Interviewer: The site on our target, a DUF4363 family protein from Clostridium, is largely helical and mixes oily side chains with serines, asparagines and an aspartate. How does a nanobody cover the former without stranding the latter away from water?

The target: MTLGILYLVLIFIFFYYGKKNYLQKAKRINKNLEEFNLDILKTYNSLNLNNQSRLLNGLTDIESYYFNSIMDNSFPYSQNINKVQTYMFHLEEIMKKLKILKRKQIKEDSLNNKLSY

The starting nanobody: QVQLQESGGGLVQAGGSLRLSCAASGSTSGIKIMGWYRQAPGKEREFVAAINTEGITDYADSVKGRFTISRDNAKNTVYLQMNSLKPEDTAVYYCAVARFGYFPREYWGQGTQVTVSS

Here is the predicted structure of the unmutated complex.
């Protein structure tokens, strides 16, 4: 009888700490995701409207879905770590495209300054 | 799908004014940026002006202070007020929109001719 109760207590403890560790990992990853989404917005808003238009046209349909959800403050945050990792893959592709356009804009601004003189 | 209807082009004397209009219809709910581009004979298409849903505007240096972009959100219509027109402004003016959603996300009008005589 006592061994049966001890076994059930140990099983409960394993499930409790396993669930706690999983939720803590999901919380940390989601915090990083929130910060990355803010960086995406900051980078986008630093583009002039012409380059913002180029970004919108250059996104895949799934990238456009996620980017629009950032803009509308409706991003589908999740406690499922696999979903969050999938989100990060698409968000990293969006950031790559943003960085290409930012570099292009910096070159354009530099050329315009030279022509102003 | 987004359809763009441009109007307001024509022939005008230097120093004169024109007002271009572009009405968007169809799948307009995702439109984020509306703007104007122009192409003169023998030149590449160039940016003129754009406005976003928050009312933020951008202008090409060559038109700043002379052209004003505005929009009517209820009509999904963008306007370009062109003042102090110069012969160098002679071009076909194209309305363009950028939207969220499924591809394609960039739409162009057919263009309207603006001719400024000296």
């Amino acid at each position: 009888m006592t061994l049966g109760i001890l076994y059930l207590v140990l099983i409960f403890i394993f499930f409790y700490y396993g669930k706690k560790n999983y939720l803590q990992k999901a919380k940390r990853i989601n915090k990083n995701l929130e910060e990355f989404n803010l960086d995406i917005l900051k980078t986008y808003n630093s583009l002039n409207l012409n380059n913002q238009s180029r970004l919108l046209n250059g996104l895949t349909d799934i990238e456009s879905y996620y980017f629009n959800s950032i803009m509308d403050n409706s991003f589908p945050y999740s406690q499922n770590i696999n979903k969050v990792q999938t989100y990060m893959f698409h968000l990293e592709e969006i950031m790559k495209k943003l960085k290409i356009l930012k570099r292009k804009q910096i070159k354009e601004d530099s050329l315009n300054n030279k022509l102003s003189y | 799908q987004v359809q763009l209807q441009e109007s307001g082009g024509g022939l005008v004397q230097a120093g004169g004014s024109l007002r271009l209009s572009c009405a968007a219809s169809g799948s307009t709910s995702g439109i984020k940026i509306m703007g104007w581009y122009r192409q003169a004979p023998g030149k590449e298409r160039e940016f003129v002006a754009a406005i976003n849903t928050e009312g933020i505007t951008d202008y090409a240096d060559s038109v700043k202070g002379r052209f004003t972009i505005s929009r009517d959100n209820a009509k999904n219509t963008v306007y370009l007020q062109m003042n102090s027109l110069k012969p160098e402004d002679t071009a076909v003016y194209y309305c363009a929109v950028a939207r969220f959603g499924y591809f394609p996300r960039e739409y162009w009008g057919q263009g309207t001719q603006v001719t400024v005589s000296s």

Designer: It needs both nonpolar contacts and hydrogen bonds. Every structure and binding outcome here is a computer prediction rather than a measurement. Numbering runs sequentially along each chain, with no antibody scheme, and mutations are always in the binder.

Interviewer: Take T57I in CDR2 with P104A and E106M in CDR3. Thr57 grazes target Leu49, Pro104 has no lasting partner, and Glu106 hydrogen-bonds to target Asn57. Briefly, how does binding change?

Designer: Predicted binding rises sharply, and this becomes the baseline. Ala104 forms a backbone-to-backbone hydrogen bond with target Ser64, which binder Gly101 releases, and rests against target Asn68. Met106 lies across target Ser53, Leu56 and Asn57, while Ile57 makes no stable contact. Replacing proline frees a backbone NH and methionine suits a leucine neighbour, so both plausibly help, though neither is isolated.

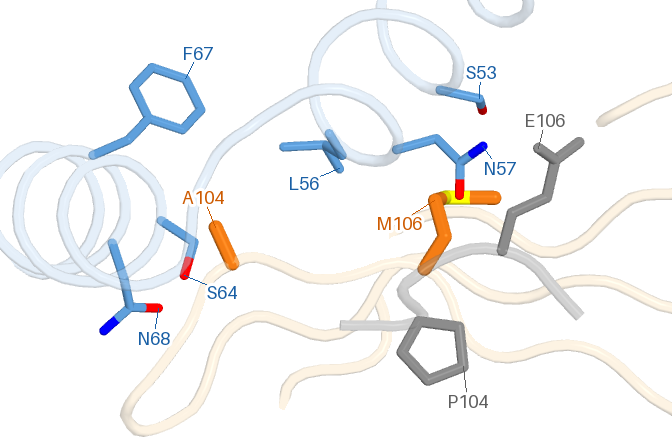
E106M and P104A, with old side chains gray, new ones orange and target residues blue, including Leu56, Asn57, Ser64 and Asn68. Each close-up shows one of several predicted models, with close polar atoms joined by dashes; only those that persist from model to model count as bonds in the text.

Interviewer: Binder Asp58 touches target Leu49 and hydrogen-bonds to its backbone, and binder Phe103 sits against target Ser64 and Tyr65. Suppose D58N and F103W were introduced?

Designer: Binding would probably weaken greatly, so the baseline stays. No reliable bound arrangement emerges. The lost charge or the larger ring could be responsible.

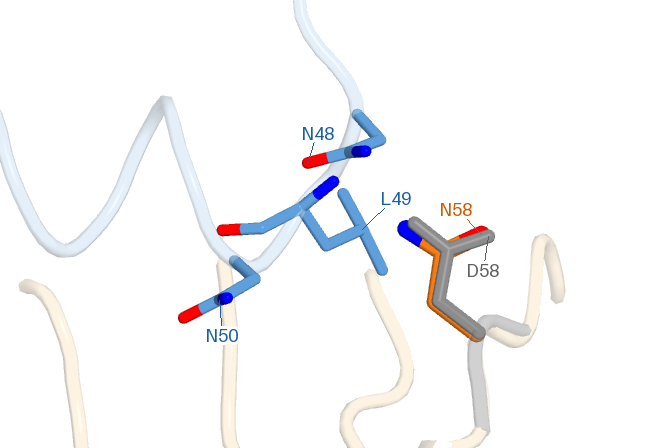
D58N overlaid on the earlier pose, near target Asn48, Leu49 and Asn50.

Interviewer: The binder's Gly101 backbone now bonds to target Asn68, its Arg105 forms a salt bridge with target Asp61, and its Met106 covers the target's Leu56 region. Will the target be bound less tightly after G101T, R105K and M106L?

Designer: No, about equally tightly in the prediction, and the baseline is kept. Thr101 retains the backbone bond and Lys105 the salt bridge. Leu106 meets target Ser53 and Asn57 but misses Leu56, while binder Asp58 gains a bond to the target's Asn50 backbone. Preserving the main chemistry seems to be enough.

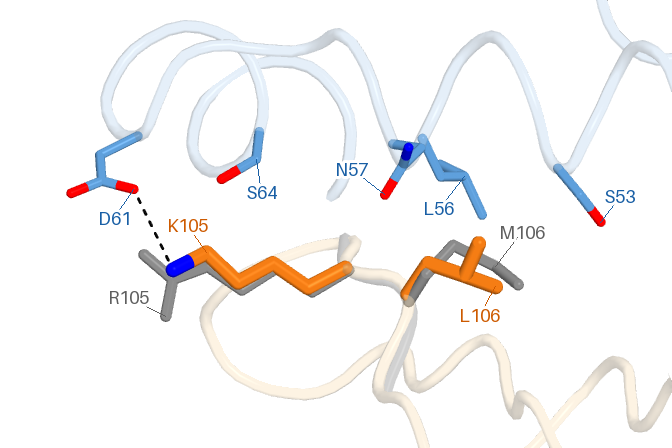
M106L and R105K beside target Ser53, Leu56, Asn57 and Asp61.

Interviewer: Ile33, in the binder's CDR1, skims target Tyr44, Leu49, Gln52 and Ser53. Binder Tyr102 shares target Tyr65 with binder Phe103, and its backbone bonds to target Asn68. Do I33V, Y102E and F103Y cost us anything?

Designer: Yes, much of the predicted binding is lost, with no convincing complex to inspect. Putting a carboxylate in place of a ring beside target Tyr65 is one possible cause.

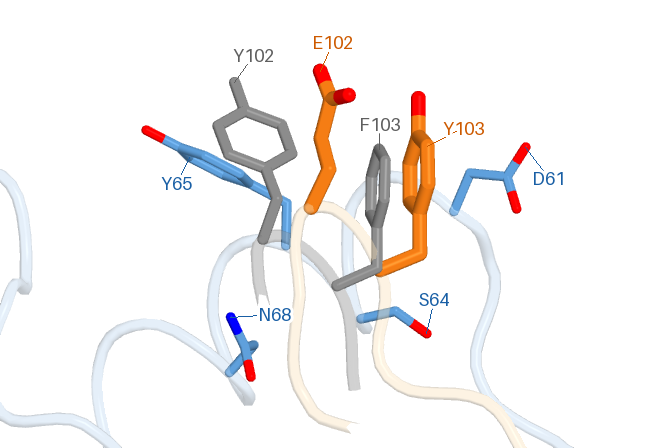
F103Y and Y102E with target Asp61, Ser64, Tyr65 and Asn68.

Interviewer: What is the expected outcome of I33L, F100P and R105S? Ile33 makes only light contacts, Phe100 nestles against target Leu56, Phe67 and Met71, and Arg105 pairs with target Asp61.

Designer: Probably severely diminished binding, and the nanobody cannot be placed with confidence. The candidate removes both a ring from an oily patch and a complementary charge, and proline may also distort the loop.

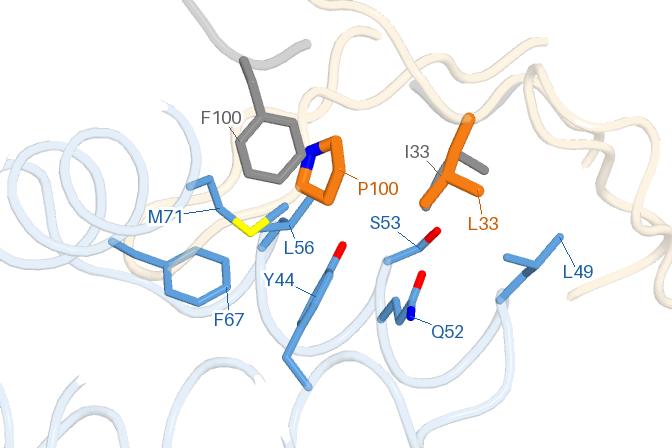
F100P and I33L overlaid on the earlier pose, near target Leu49, Leu56, Phe67 and Met71.

Interviewer: Another candidate pairs I33L, at that lightly touching position, with N52L, where Asn52 leans on target Leu49. What happens?

Designer: Modelled binding erodes badly, leaving no trustworthy structure. Leucine might look a natural partner for target Leu49, and the contacts do not explain the loss.

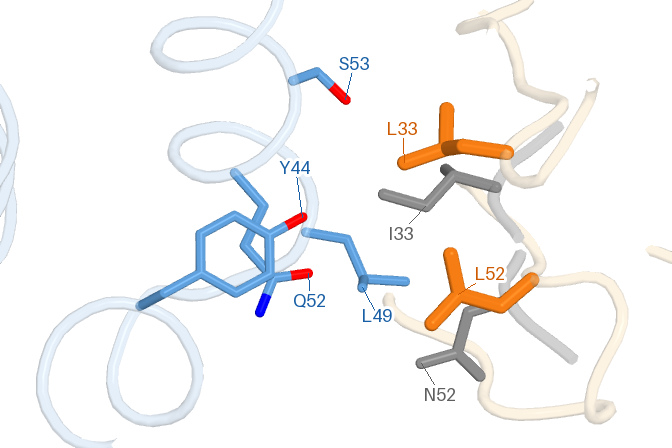
I33L and N52L with target Tyr44, Leu49, Gln52 and Ser53.

Interviewer: Suppose I33S and A104F were introduced. Ile33 has its glancing contacts, while Ala104 bonds to the target's Ser64 backbone and touches its Asn68.

Designer: Binding would likely be far weaker. The geometry is unresolved, but a phenyl ring may not fit where the backbones come so close, and serine removes nonpolar bulk from CDR1.

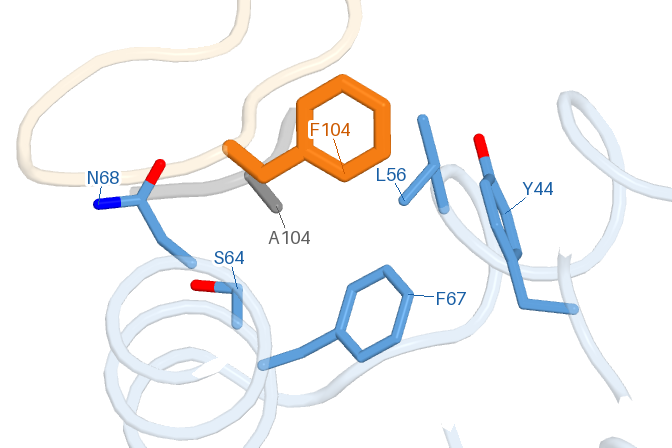
A104F overlaid on the earlier pose, near target Leu56, Ser64, Phe67 and Asn68.

Interviewer: Will the target be bound less tightly after F100W and F103H? Phe100 occupies the target's oily patch, and Phe103 lies on its Ser64 and Tyr65.

Designer: Yes, it is predicted to be bound less tightly. Trp100 sits against target Ser64 and Asn68 instead of the patch, and His103 only brushes target Asp61. Binder Met106 gains a backbone bond to target Asn57, apparently too little to offset both displaced rings.

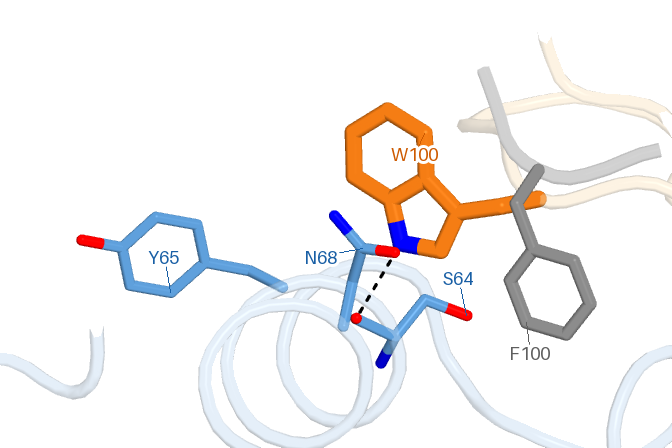
F100W near target Ser64, Tyr65 and Asn68, with the old binder overlaid on the new pose.

Interviewer: Is there a cost to D58N, F100K and F103Y? On the target, Asp58 holds the Leu49 backbone, Phe100 the oily patch, and Phe103 the Ser64 and Tyr65 pair.

Designer: Yes, a large predicted one, and no dependable complex appears. Burying lysine's charge among nonpolar side chains is a reasonable suspect, though the other mutations may contribute.

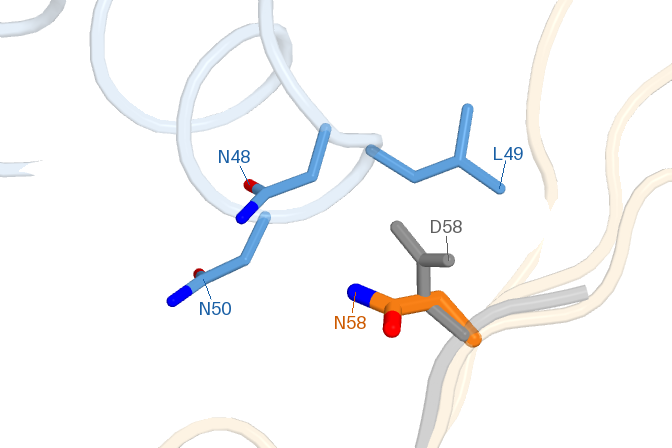
D58N superimposed on the earlier pose, beside target Asn48, Leu49 and Asn50.

Interviewer: Binder Phe103 and Ala104 both engage target Ser64, and reach target Tyr65 and Asn68 respectively. What should we expect from F103K and A104P?

Designer: Probably much diminished binding. Lys103 merely grazes target Asp61. Pro104 touches target Leu56 and Ser64, but the backbone hydrogen bond is gone, consistent with proline having no NH to donate. Losing the ring may add to the damage.

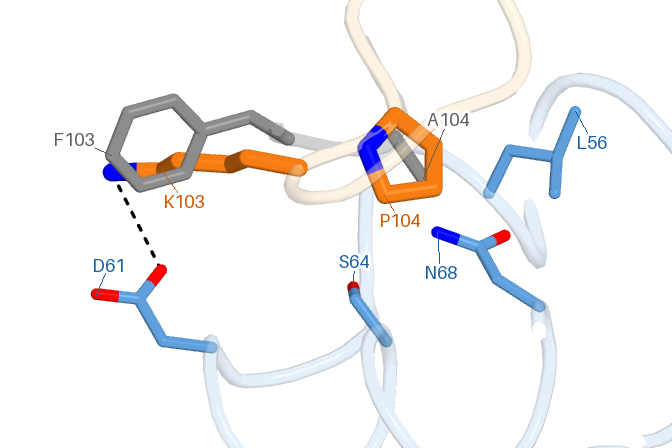
F103K and A104P near target Leu56, Asp61 and Ser64, with the old binder overlaid on the new pose.

Interviewer: Explain how I51R, F100H and A104I change binding. Ile51 just reaches target Leu49, Phe100 covers the oily patch, and Ala104 adjoins target Ser64 and Asn68.

Designer: They erode computed binding heavily, and the placement becomes uncertain. A new charge in CDR2, a more polar ring on the patch and a branched side chain in close quarters could each interfere.

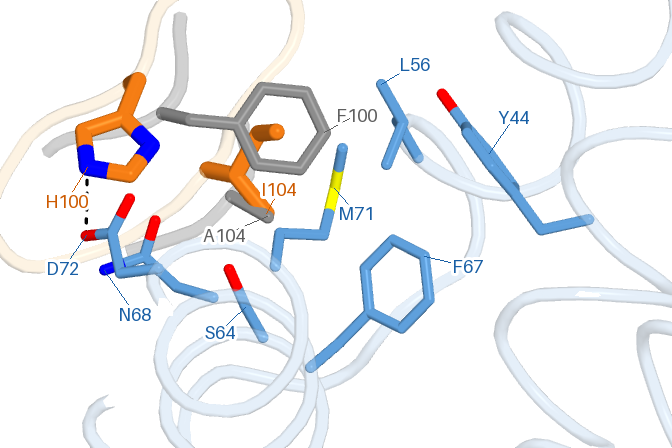
A104I and F100H with target Leu56, Ser64, Phe67, Asn68 and Met71.

Interviewer: Suppose G101N and F103Y were introduced. Gly101 bonds through its backbone to target Asn68, and Phe103 rests on target Ser64 and Tyr65.

Designer: Binding would likely improve, and this candidate becomes the baseline. Asn101 only brushes target Asn68, and Tyr103 keeps the same partners, so the contacts leave the gain unexplained. It does suggest that F103Y was not the sole problem in the earlier candidates carrying it.

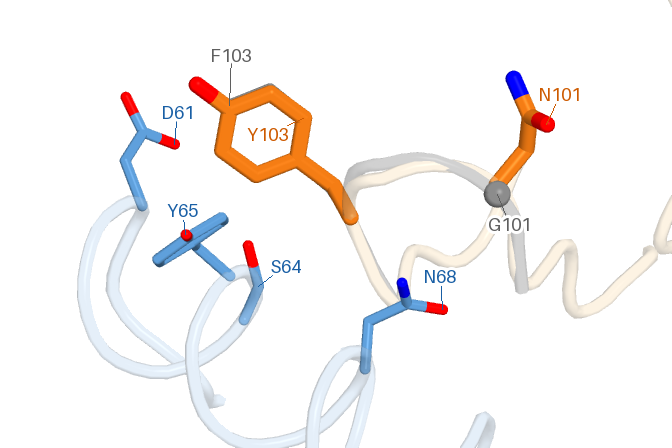
F103Y and G101N with target Asp61, Ser64, Tyr65 and Asn68.

Interviewer: Will the grip loosen after N101G and Y102P? Asn101 lightly touches target Asn68, while Tyr102 bonds to it through the backbone and lies against target Tyr65.

Designer: Yes, predicted binding is weaker, so the baseline stands. The Gly101 backbone bonds to target Ser64, and Pro102 skims target Asp61. Binder Tyr103 loses its packing and Ala104 its backbone bond. Elsewhere, binder Ile33 settles against target Leu49 and Gln52, and binder Tyr37 bonds to target Asn50. Since glycine was compatible with the earlier loop arrangement, proline is the likelier disruptor.

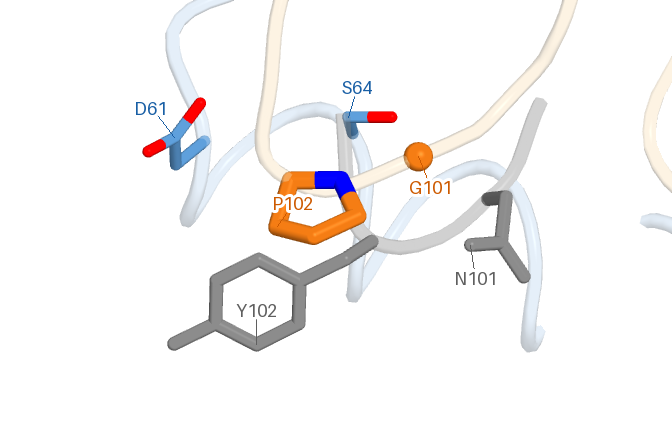
Y102P and N101G near target Asp61 and Ser64, with the old binder overlaid on the new pose.

Interviewer: Do I33L, F100Y and Y103W cost anything? Ile33 has only faint contacts, Phe100 meets the oily patch, and Tyr103 lies on target Ser64 and Tyr65.

Designer: Yes, expected binding falls steeply, with no credible docked structure. Staying aromatic may not suffice: a hydroxyl could be unwelcome on the patch, or tryptophan too large. Leu33 is also a suspect.

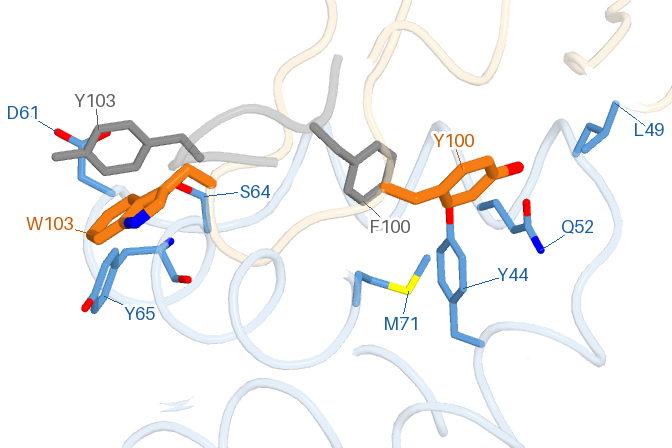
Y103W and F100Y overlaid on the earlier pose, near target Tyr44, Ser64, Tyr65 and Met71.

Interviewer: What is the expected outcome of A50Y, A98K and Y103F? Ala50 abuts target Leu49, Ala98 grazes target Leu56, and Tyr103 contacts target Ser64 and Tyr65.

Designer: Probably far poorer binding, without a well-defined complex. Phenylalanine served at position 103 before, so crowding from enlarging the alanines seems the likelier main cause.

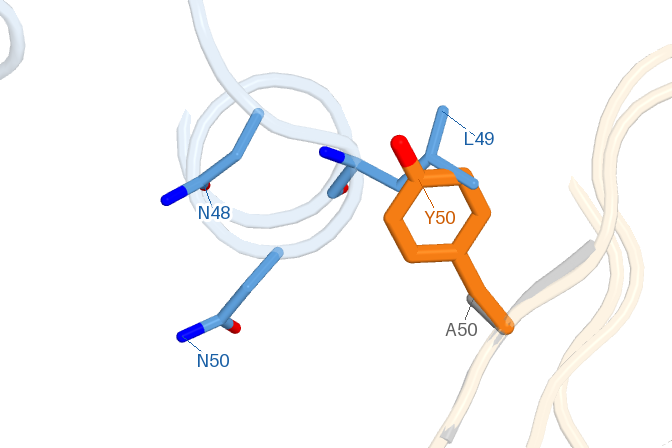
A50Y overlaid on the earlier pose, near target Asn48, Leu49 and Asn50.

Interviewer: Binder Ala50 and Asp58 both meet target Leu49, and binder Phe100 meets target Leu56, Phe67 and Met71. Briefly, what do A50K, D58N and F100L do?

Designer: They sharply erode predicted binding, and the baseline stays. With no reliable structure, I can only infer that lysine may crowd target Leu49, or that leucine covers the patch less fully than a ring.

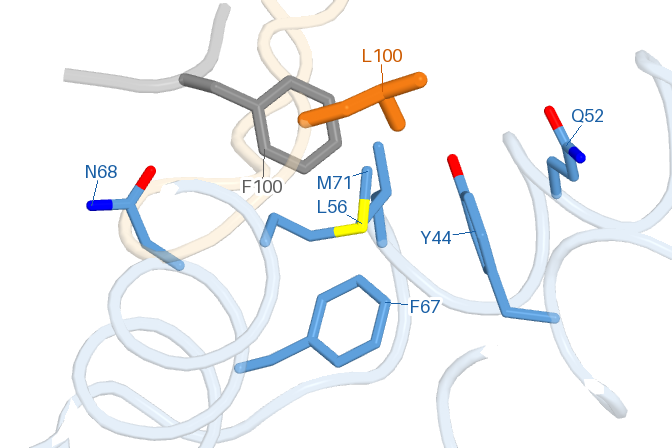
F100L overlaid on the earlier pose, near target Leu56, Phe67 and Met71.

Interviewer: Which design comes out best overall?

Designer: The one carrying T57I, G101N, F103Y, P104A and E106M. It is predicted to bind far better than the start, with a confidently modelled interface.

Its sequence: QVQLQESGGGLVQAGGSLRLSCAASGSTSGIKIMGWYRQAPGKEREFVAAINTEGIIDYADSVKGRFTISRDNAKNTVYLQMNSLKPEDTAVYYCAVARFNYYARMYWGQGTQVTVSS

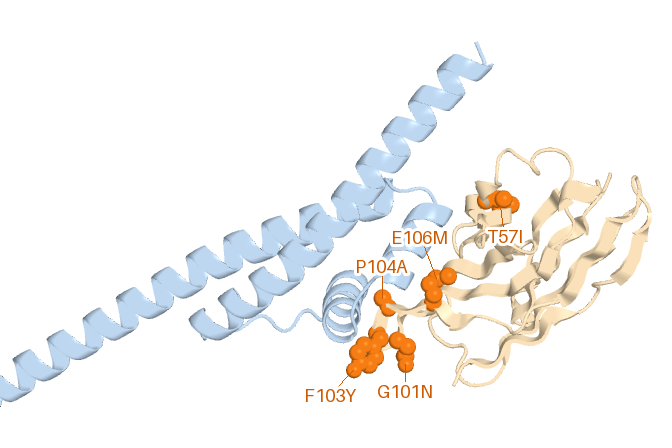
The whole final complex, with the target pale blue, the binder pale orange and side chains that differ from the start as orange spheres.

Interviewer: So what does this target want from a binder?

Designer: The predictions favor a CDR3 with Phe100 on target Leu56, Phe67 and Met71, tyrosines at 102 and 103 against target Tyr65, and a small residue at 104 whose backbone can bond to target Ser64. Position 105 suits a positive charge facing target Asp61, and 106 a nonpolar side chain along target Ser53 and Asn57. Position 101 accommodates glycine, threonine or asparagine.

Beyond that loop, binder Ala50, Asn52 and Asp58 surround target Leu49. In the framework, Phe47 touches target Asn50, Trp108 hydrogen-bonds to target Asn57, and the binder's own Asp61 bonds to target Asn112.

The predictions disfavor replacing binder Phe100, Ile33 or the CDR2 trio, as well as proline at 102 or 104, bulk at 104, and tryptophan, histidine or lysine at 103. Because the mutations came in groups, these are patterns across candidates, and the effect of any single one remains uncertain.